Changing a minibinder against a ribose-5-phosphate isomerase domain

The target is a bacterial ribose-5-phosphate isomerase C-terminal domain-containing protein.

Target sequence: MILHALEKVASEKGFSVDNYGMYSAEDQCQLTYVQVGILAAVLLNAGAADYVITGCGTGEGAMLACNSFPGVICGHVEDALDAYTFAQINDGNAIAIPFAKGFGWGGELNLEYIFEKLFAEESGQGYPRERAVPEQRNKRILDEVKK

Starting binder: RHIYSIRKNAPPDPRPVSESDLEFVEMVKARAVAREAAEVDDPDAVARWRANVDDFFGALTNKMDRGGVRALRAGGDQAIDDIIRDFEIAFGVR

Predicted structure:
Amino acid sequence: MILHALEKVASEKGFSVDNYGMYSAEDQCQLTYVQVGILAAVLLNAGAADYVITGCGTGEGAMLACNSFPGVICGHVEDALDAYTFAQINDGNAIAIPFAKGFGWGGELNLEYIFEKLFAEESGQGYPRERAVPEQRNKRILDEVKK
Amino acid sequence: RHIYSIRKNAPPDPRPVSESDLEFVEMVKARAVAREAAEVDDPDAVARWRANVDDFFGALTNKMDRGGVRALRAGGDQAIDDIIRDFEIAFGVR
């Protein structure tokens, strides 16, 4: 479900998707939420990934773990509006999705809309557009704080 | 728990994890353990550090997509230093 929606949007953009989560119920090695955070940080800081998509029940644990590392700016995203505004205002490199909330019937469409808007435009271009410069300045300050 | 990575300038790479990829992983593990052993004079702390590093890379190589490891290799010595710093944050060395 999640991987299918992500791969659909990624293929339209020419992006590649790497899956580090559960592939099946037979999977013998599952990552803790701390390991999810360090994996996100390792991939992003090494330049091995341009973006990380993660989540848990509420999404808060995954977001907190990811944001505990330098170089990772993770947003909590429930819908396409969150995805678009986080991408354009905060210019982050990771999101955490609350998979236990509202992803029943129609959840696959919500996920597609999230991923479409997350990657709809080049990140960090501002929202509204006239705010781009102060938002980009704030992003640079945040990058320094997180070192 | 779900985690996916995106590489914006690379096509999907379905090839399995290679022997060279695994050799890189072992080299990173060895550097991480050697750095901890040089900085900490407590064998129990070094043993816990090694166990955590082994657990992480065991989980990673078990679930690894092929492109992710190759991208880590491309990062060079700076990427390895960043990885070790992230381990230090996660597992309480600093």
């Amino acid at each position: 479900m999640i991987l299918h929606a992500l791969e659909k949007v990624a293929s339209e953009k020419g992006f590649s998707v790497d899956n580090y989560g559960m592939y099946s119920a037979e999977d013998q090695c599952q990552l803790t939420y701390v390991q999810v955070g360090i994996l996100a940080a390792v991939l992003l800081n090494a330049g091995a990934a341009d973006y990380v998509i993660t989540g848990c029940g509420t999404g808060e644990g995954a977001m907190l773990a990811c944001n505990s590392f330098p170089g990772v700016i993770c947003g909590h995203v429930e819908d396409a509006l969150d995805a678009y505004t986080f991408a354009q205002i905060n210019d982050g490199n990771a999101i955490a999705i609350p998979f236990a909330k509202g992803f029943g019937w129609g959840g696959e469409l919500n996920l597609e809309y999230i991923f479409e808007k997350l990657f709809a435009e080049e990140s960090g271009q501002g929202y509204p557009r006239e705010r781009a410069v102060p938002e980009q300045r704030n992003k640079r300050i945040l990058d320094e704080v997180k070192k | 728990r779900h985690i996916y990575s995106i590489r914006k300038n690379a096509p999907p790479d379905p090839r399995p994890v290679s022997e060279s990829d695994l050799e890189f992983v072992e080299m990173v593990k060895a550097r991480a353990v050697a750095r901890e052993a040089a900085e900490v004079d407590d064998p129990d702390a070094v043993a816990r550090w090694r166990a955590n590093v082994d657990d992480f890379f065991g989980a990673l190589t078990n679930k690894m997509d092929r492109g992710g490891v190759r991208a880590l290799r491309a990062g060079g010595d700076q990427a390895i230093d960043d990885i070790i710093r992230d381990f230090e944050i996660a597992f309480g060395v600093r």

Every structure and binding outcome here comes from computation, not experiment.

1. The binder changes Y4S, K8V and N9G are together predicted to be deleterious. Y4, on the binder's first strand, lies against target I2, L3, L6, N19 and I53, while loop residue K8 meets target F15, D50 and F119. The smaller replacements probably cover less of this surface, though the variant has no reliable placement.

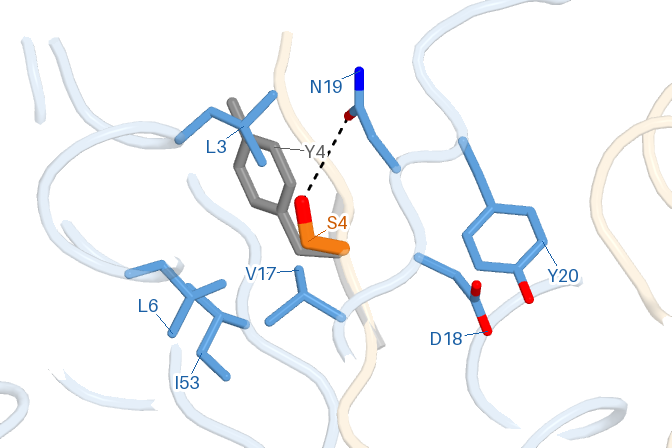
Y4S near target L3, L6, N19 and I53, with the old side chain gray, the new one orange and target residues blue. In every panel, a dashed line is a polar contact in that particular model; the discussion ignores those that don't recur across predictions.

2. With P11K and P12I, the binder ranks below the starting design. Both loop prolines lie by target S16, P11 only grazing it. The variant's position is uncertain; removing the prolines may loosen the loop.

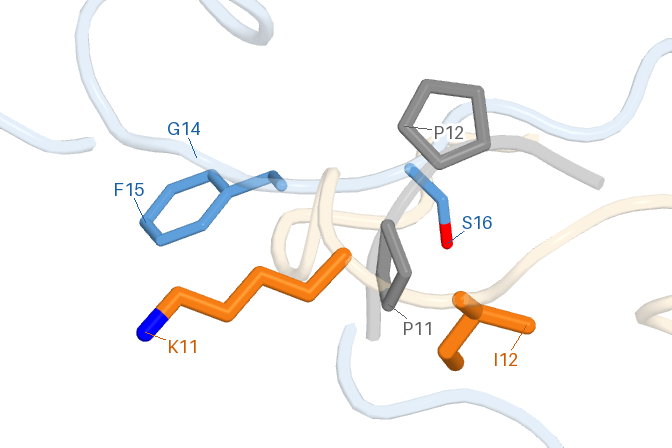
P11K and P12I near target G14, F15 and S16, overlaid on the earlier pose.

3. S5A with G68A ranks higher and becomes the best design so far. On the strand, A5 gives up serine's side-chain hydrogen bond to target D18, keeps the backbone pairing and gains contact with target Y20. A68, in helix 3, also brushes Y20. Nonpolar methyl groups may suit this ring, and alanine may steady the helix, but the two effects cannot be separated.

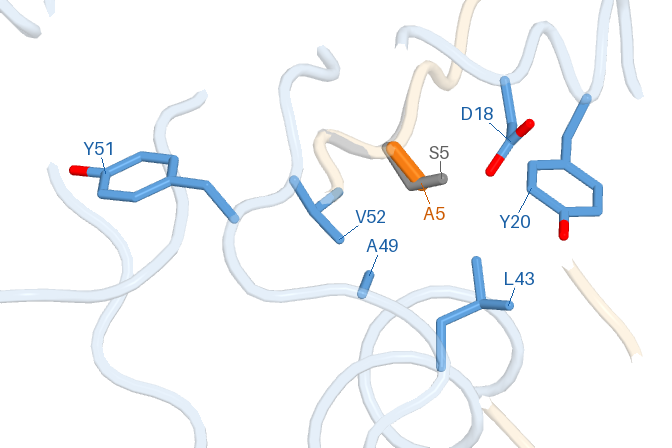
S5A among target D18, Y20, L43 and V52.

4. A71G and F87W are predicted to weaken binding greatly. A71 in helix 3 rests on target A48, and F87 in helix 4 on target I38. Glycine could destabilize its helix and tryptophan could crowd the site, but no dependable pose shows either.

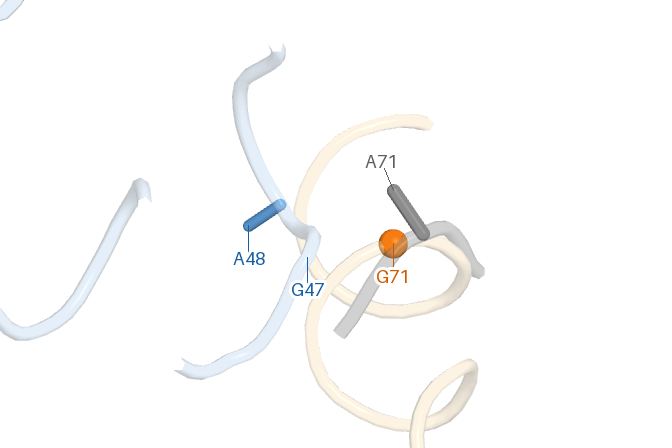
A71G beside target G47 and A48, overlaid on the earlier pose.

5. The pair Y4F and F87H scores far below the best design so far and cannot be placed reliably. Phenylalanine removes only the hydroxyl of Y4, whereas histidine brings polarity to the residue facing target I38. The latter seems the harsher change, though neither is tested alone.

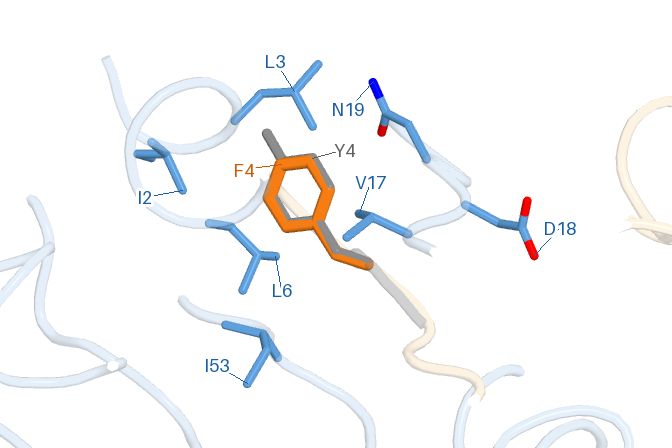
Y4F near target I2, L3, L6, N19 and I53.

6. H2W, I3W and I6Y together rank much lower. On the strand, H2 contacts target I2 and F99; I3 fits among target Y20, V36, L39, A40 and V52; and I6 meets target L6, F15 and Y51. Larger rings may overfill these sites, although the resulting arrangement is unresolved.

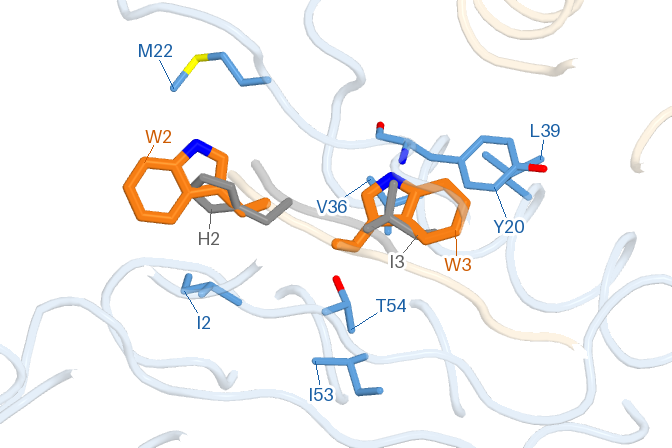
H2W and I3W near target I2, Y20, V36 and L39.

7. Combining A68S with F87K is predicted to be strongly deleterious. A68 only skims target D18, Y20 and A48, while F87 makes a hydrophobic contact with target I38. A charge there is a plausible cost, but the model finds no convincing placement.

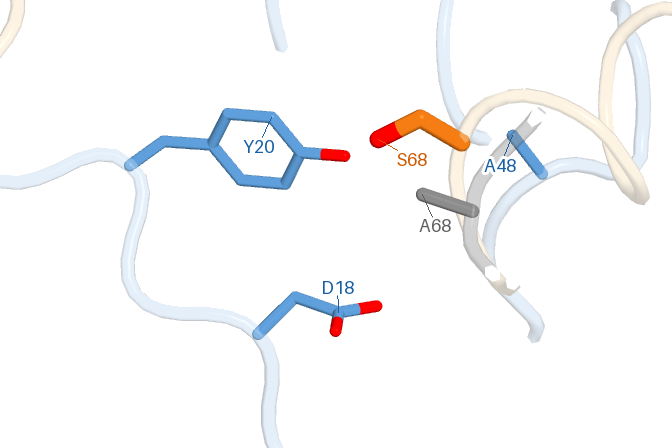
A68S near target D18, Y20 and A48, overlaid on the earlier pose.

8. With Y4V and M64V, the modelled interaction gets weaker. V4 keeps its backbone bond to target I53 and still reaches L3 and L6, but loses side-chain contact with I2, N19 and I53. In helix 3, V64 loses methionine's contact with target Y20. Valine appears too short for these sites.

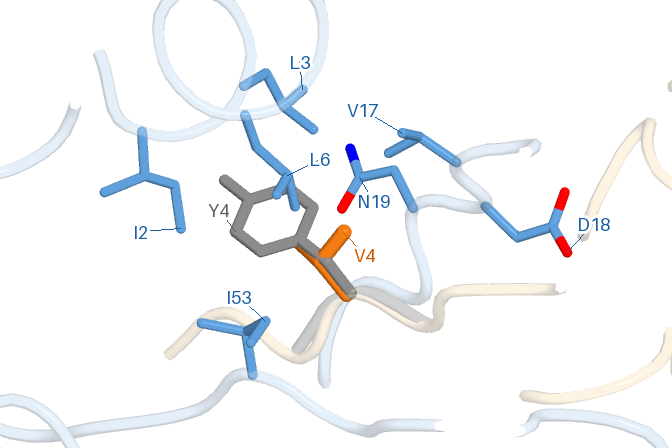
Y4V near target I2, L3, L6, N19 and I53.

9. The variant carrying K8M and I89E ranks far lower, with no trustworthy pose. Methionine removes a positive charge near target D50. Glutamate puts a negative one where I89, in helix 4, rests on nonpolar target F69 and P70. Either could be costly.

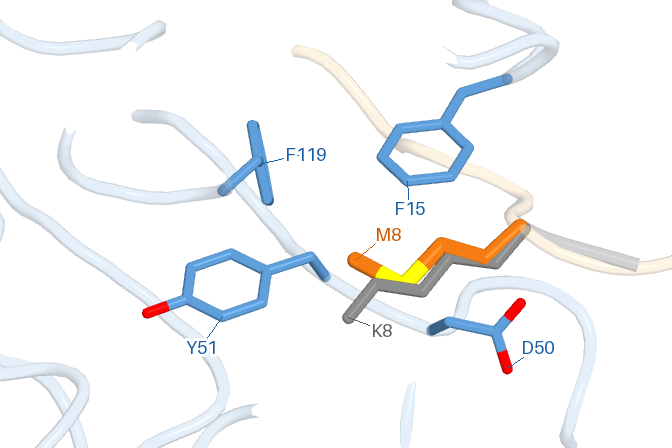
K8M near target F15, D50, Y51 and F119.

10. M64F and A71L are predicted to make binding much weaker. Both add bulk to helix 3, where M64 meets target Y20 and A71 meets target A48. Crowding is possible, but the placement is too uncertain to confirm it.

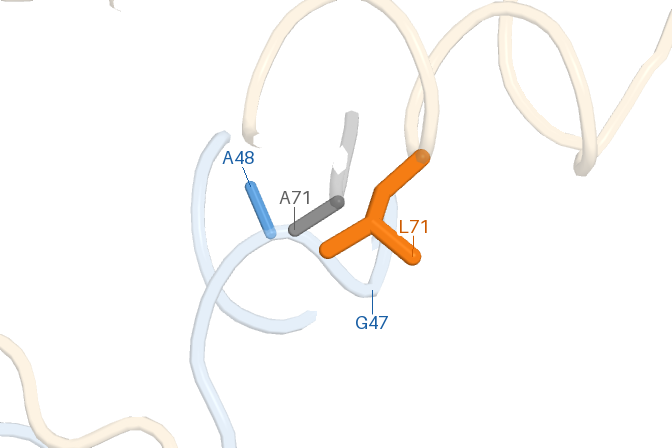
A71L beside target G47 and A48, overlaid on the earlier pose.

11. D82K with F87Q scores far below the best design so far. In helix 4, K82 loses contact with target N45, and Q87 trades contact with target I38 for a hydrogen bond to Q35. Binder R7 and A10 also lose contacts with target S16. The new polar bond apparently cannot offset these losses.

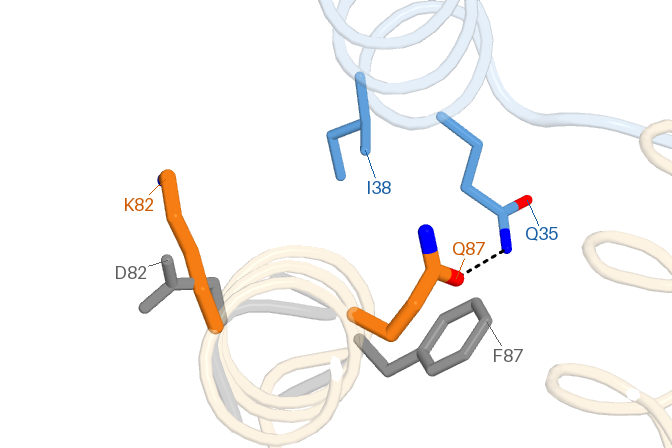
F87Q and D82K with target Q35 and I38, the old binder overlaid on the new pose.

12. The binder with H2R and K8E is predicted to bind more weakly. Neither new residue holds a steady contact, so H2's interactions with target I2, T54 and F99 disappear, as do K8's with F15, D50 and F119. Glutamate may be repelled by D50.

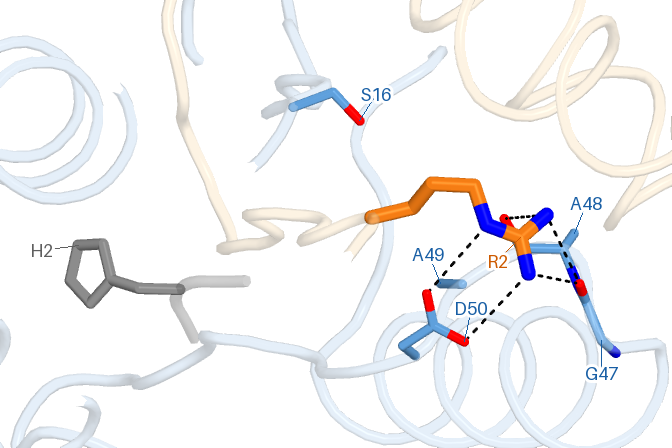
H2R with target S16, A48 and D50, the old binder overlaid on the new pose.

13. Y4N plus A90V ranks much lower. Asparagine replaces the ring lying across target I2, L3 and L6, and valine enlarges a helix 4 residue set against target I38 and F69. Lost coverage or crowding could be responsible; the variant's position is unclear.

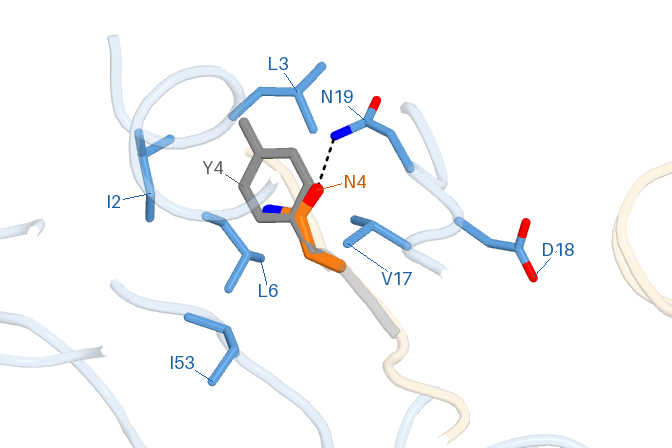
Y4N near target I2, L3, L6, N19 and I53.

14. With D65L and D82H, the modelled interaction gets much stronger, and this becomes the best design so far. D65 in helix 3 sat near the like-charged target D18; L65 removes that charge and makes no steady contact itself. H82 only brushes target N45. Binder M64 gains target L31 and L39, while binder F56 shifts from L39 and V42 toward Q35. Relief of repulsion is the likeliest explanation, though it is not isolated.

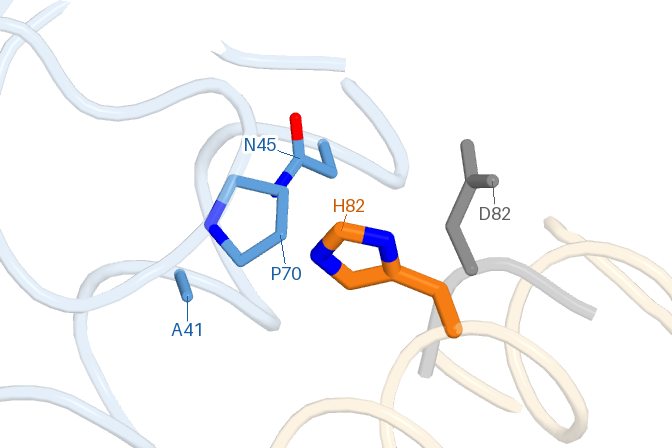
D82H near target A41, N45 and P70.

15. Y4N, now paired with F87Y, is predicted to be strongly deleterious. N4 hydrogen-bonds to target N19 but loses side-chain contact with I2, L3 and I53, while Y87 still meets target I38. The contacts point toward lost hydrophobic coverage at position 4, although the added hydroxyl at 87 may also matter.

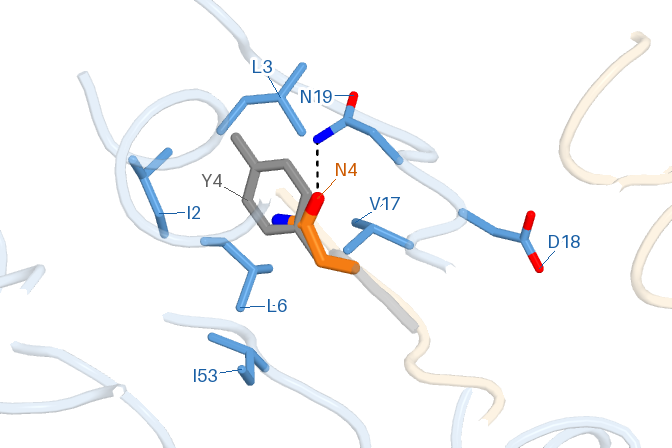
Y4N with target I2, L3, L6, N19 and I53.

16. A59E, K63V and A71S together score below the best design so far. A59 in helix 2 rested on target L31, which E59 only grazes. V63 gains firmer contact with target Y20, and S71 meets target V42, whereas A71 had come to rest on L43. Polar groups at 59 and 71 may suit these hydrophobic neighbours poorly.

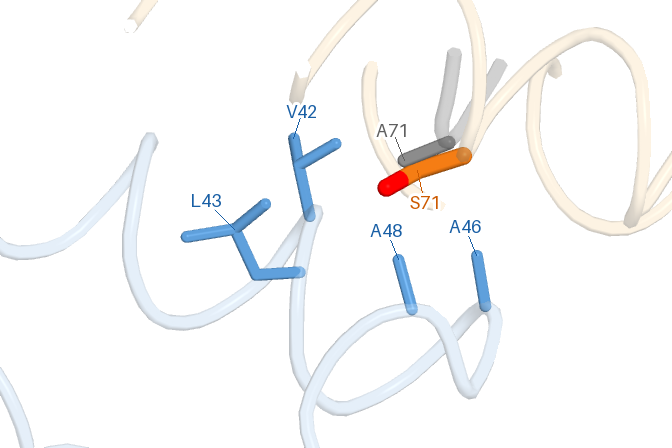
A71S near target V42, L43, A46 and A48.

17. R85L with A90G ranks far lower. In helix 4, L85 keeps contact with target P70 but loses arginine's hydrogen bond to the backbone of target K147. G90 loses alanine's fit against target I38 and F69, and may also loosen the helix.

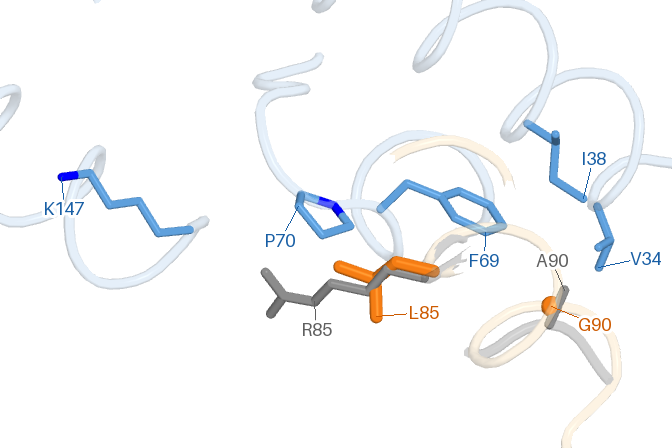
R85L and A90G near target I38, F69, P70 and K147.

18. R1H, E36Y and H82D are together predicted to be beneficial and are carried forward. At the binder's N-terminus, H1 keeps the hydrogen bond to the backbone of target L31 and the contact with Y33, exchanging Y23 for L31 and V36. Position 36 in helix 1 has no steady target contact before or after, and the restored D82 only skims target N45. Binder I6 gains target I53 and F119. The contacts do not establish which change helps, but histidine at 82 appears dispensable.

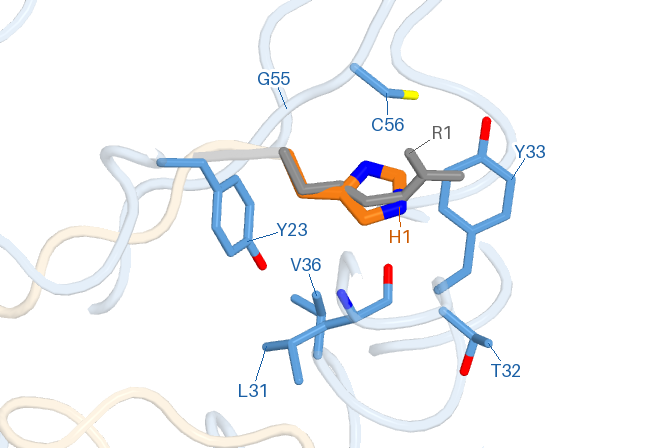
R1H near target Y23, L31, Y33 and V36.

The design from trial 18 is the best overall. It carries R1H, S5A, E36Y, D65L and G68A, and is predicted to bind much more tightly than the starting binder, with a confidently modelled interface.

Final binder: HHIYAIRKNAPPDPRPVSESDLEFVEMVKARAVARYAAEVDDPDAVARWRANVDDFFGALTNKMLRGAVRALRAGGDQAIDDIIRDFEIAFGVR

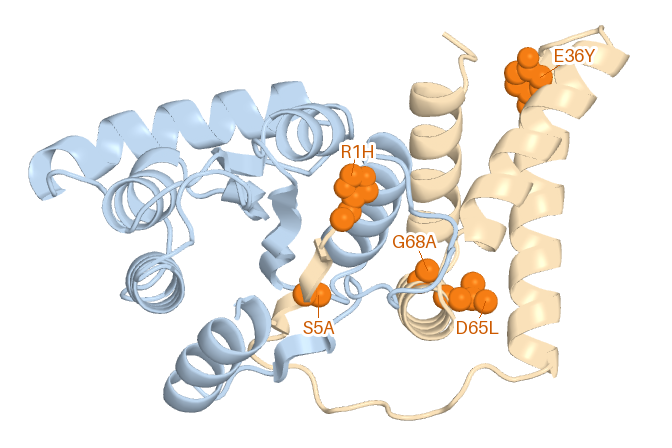
The final complex, with the target pale blue, the binder pale orange and side chains that differ from the start as orange spheres.

The predictions favor a binder strand whose backbone pairs with target S16, D18, Y20 and G21 on one side and D50, Y51 and I53 on the other. Along it, they favor histidine at 1 and 2, isoleucine at 3 and 6, tyrosine at 4 across target I2, L3 and L6, and alanine at 5. Binder R7 forms a salt bridge with target D18, and K8 lies by target F15 and D50.

In the helices, the preferred pattern is methionine at 64 against target Y20, L31 and L39, phenylalanine at 56 and 87 against target I38, and isoleucine at 89 against target F69 and P70. Alanine is favored at 68, 71 and 90, and arginine at 85 to reach the backbone of target K147.

The predictions argue against acidic side chains near target D18 or D50, larger rings at binder positions 2, 3 and 6, smaller residues at 4, and replacing F87 or the loop prolines. Because every trial combines changes, these preferences remain inferences rather than effects established for single residues.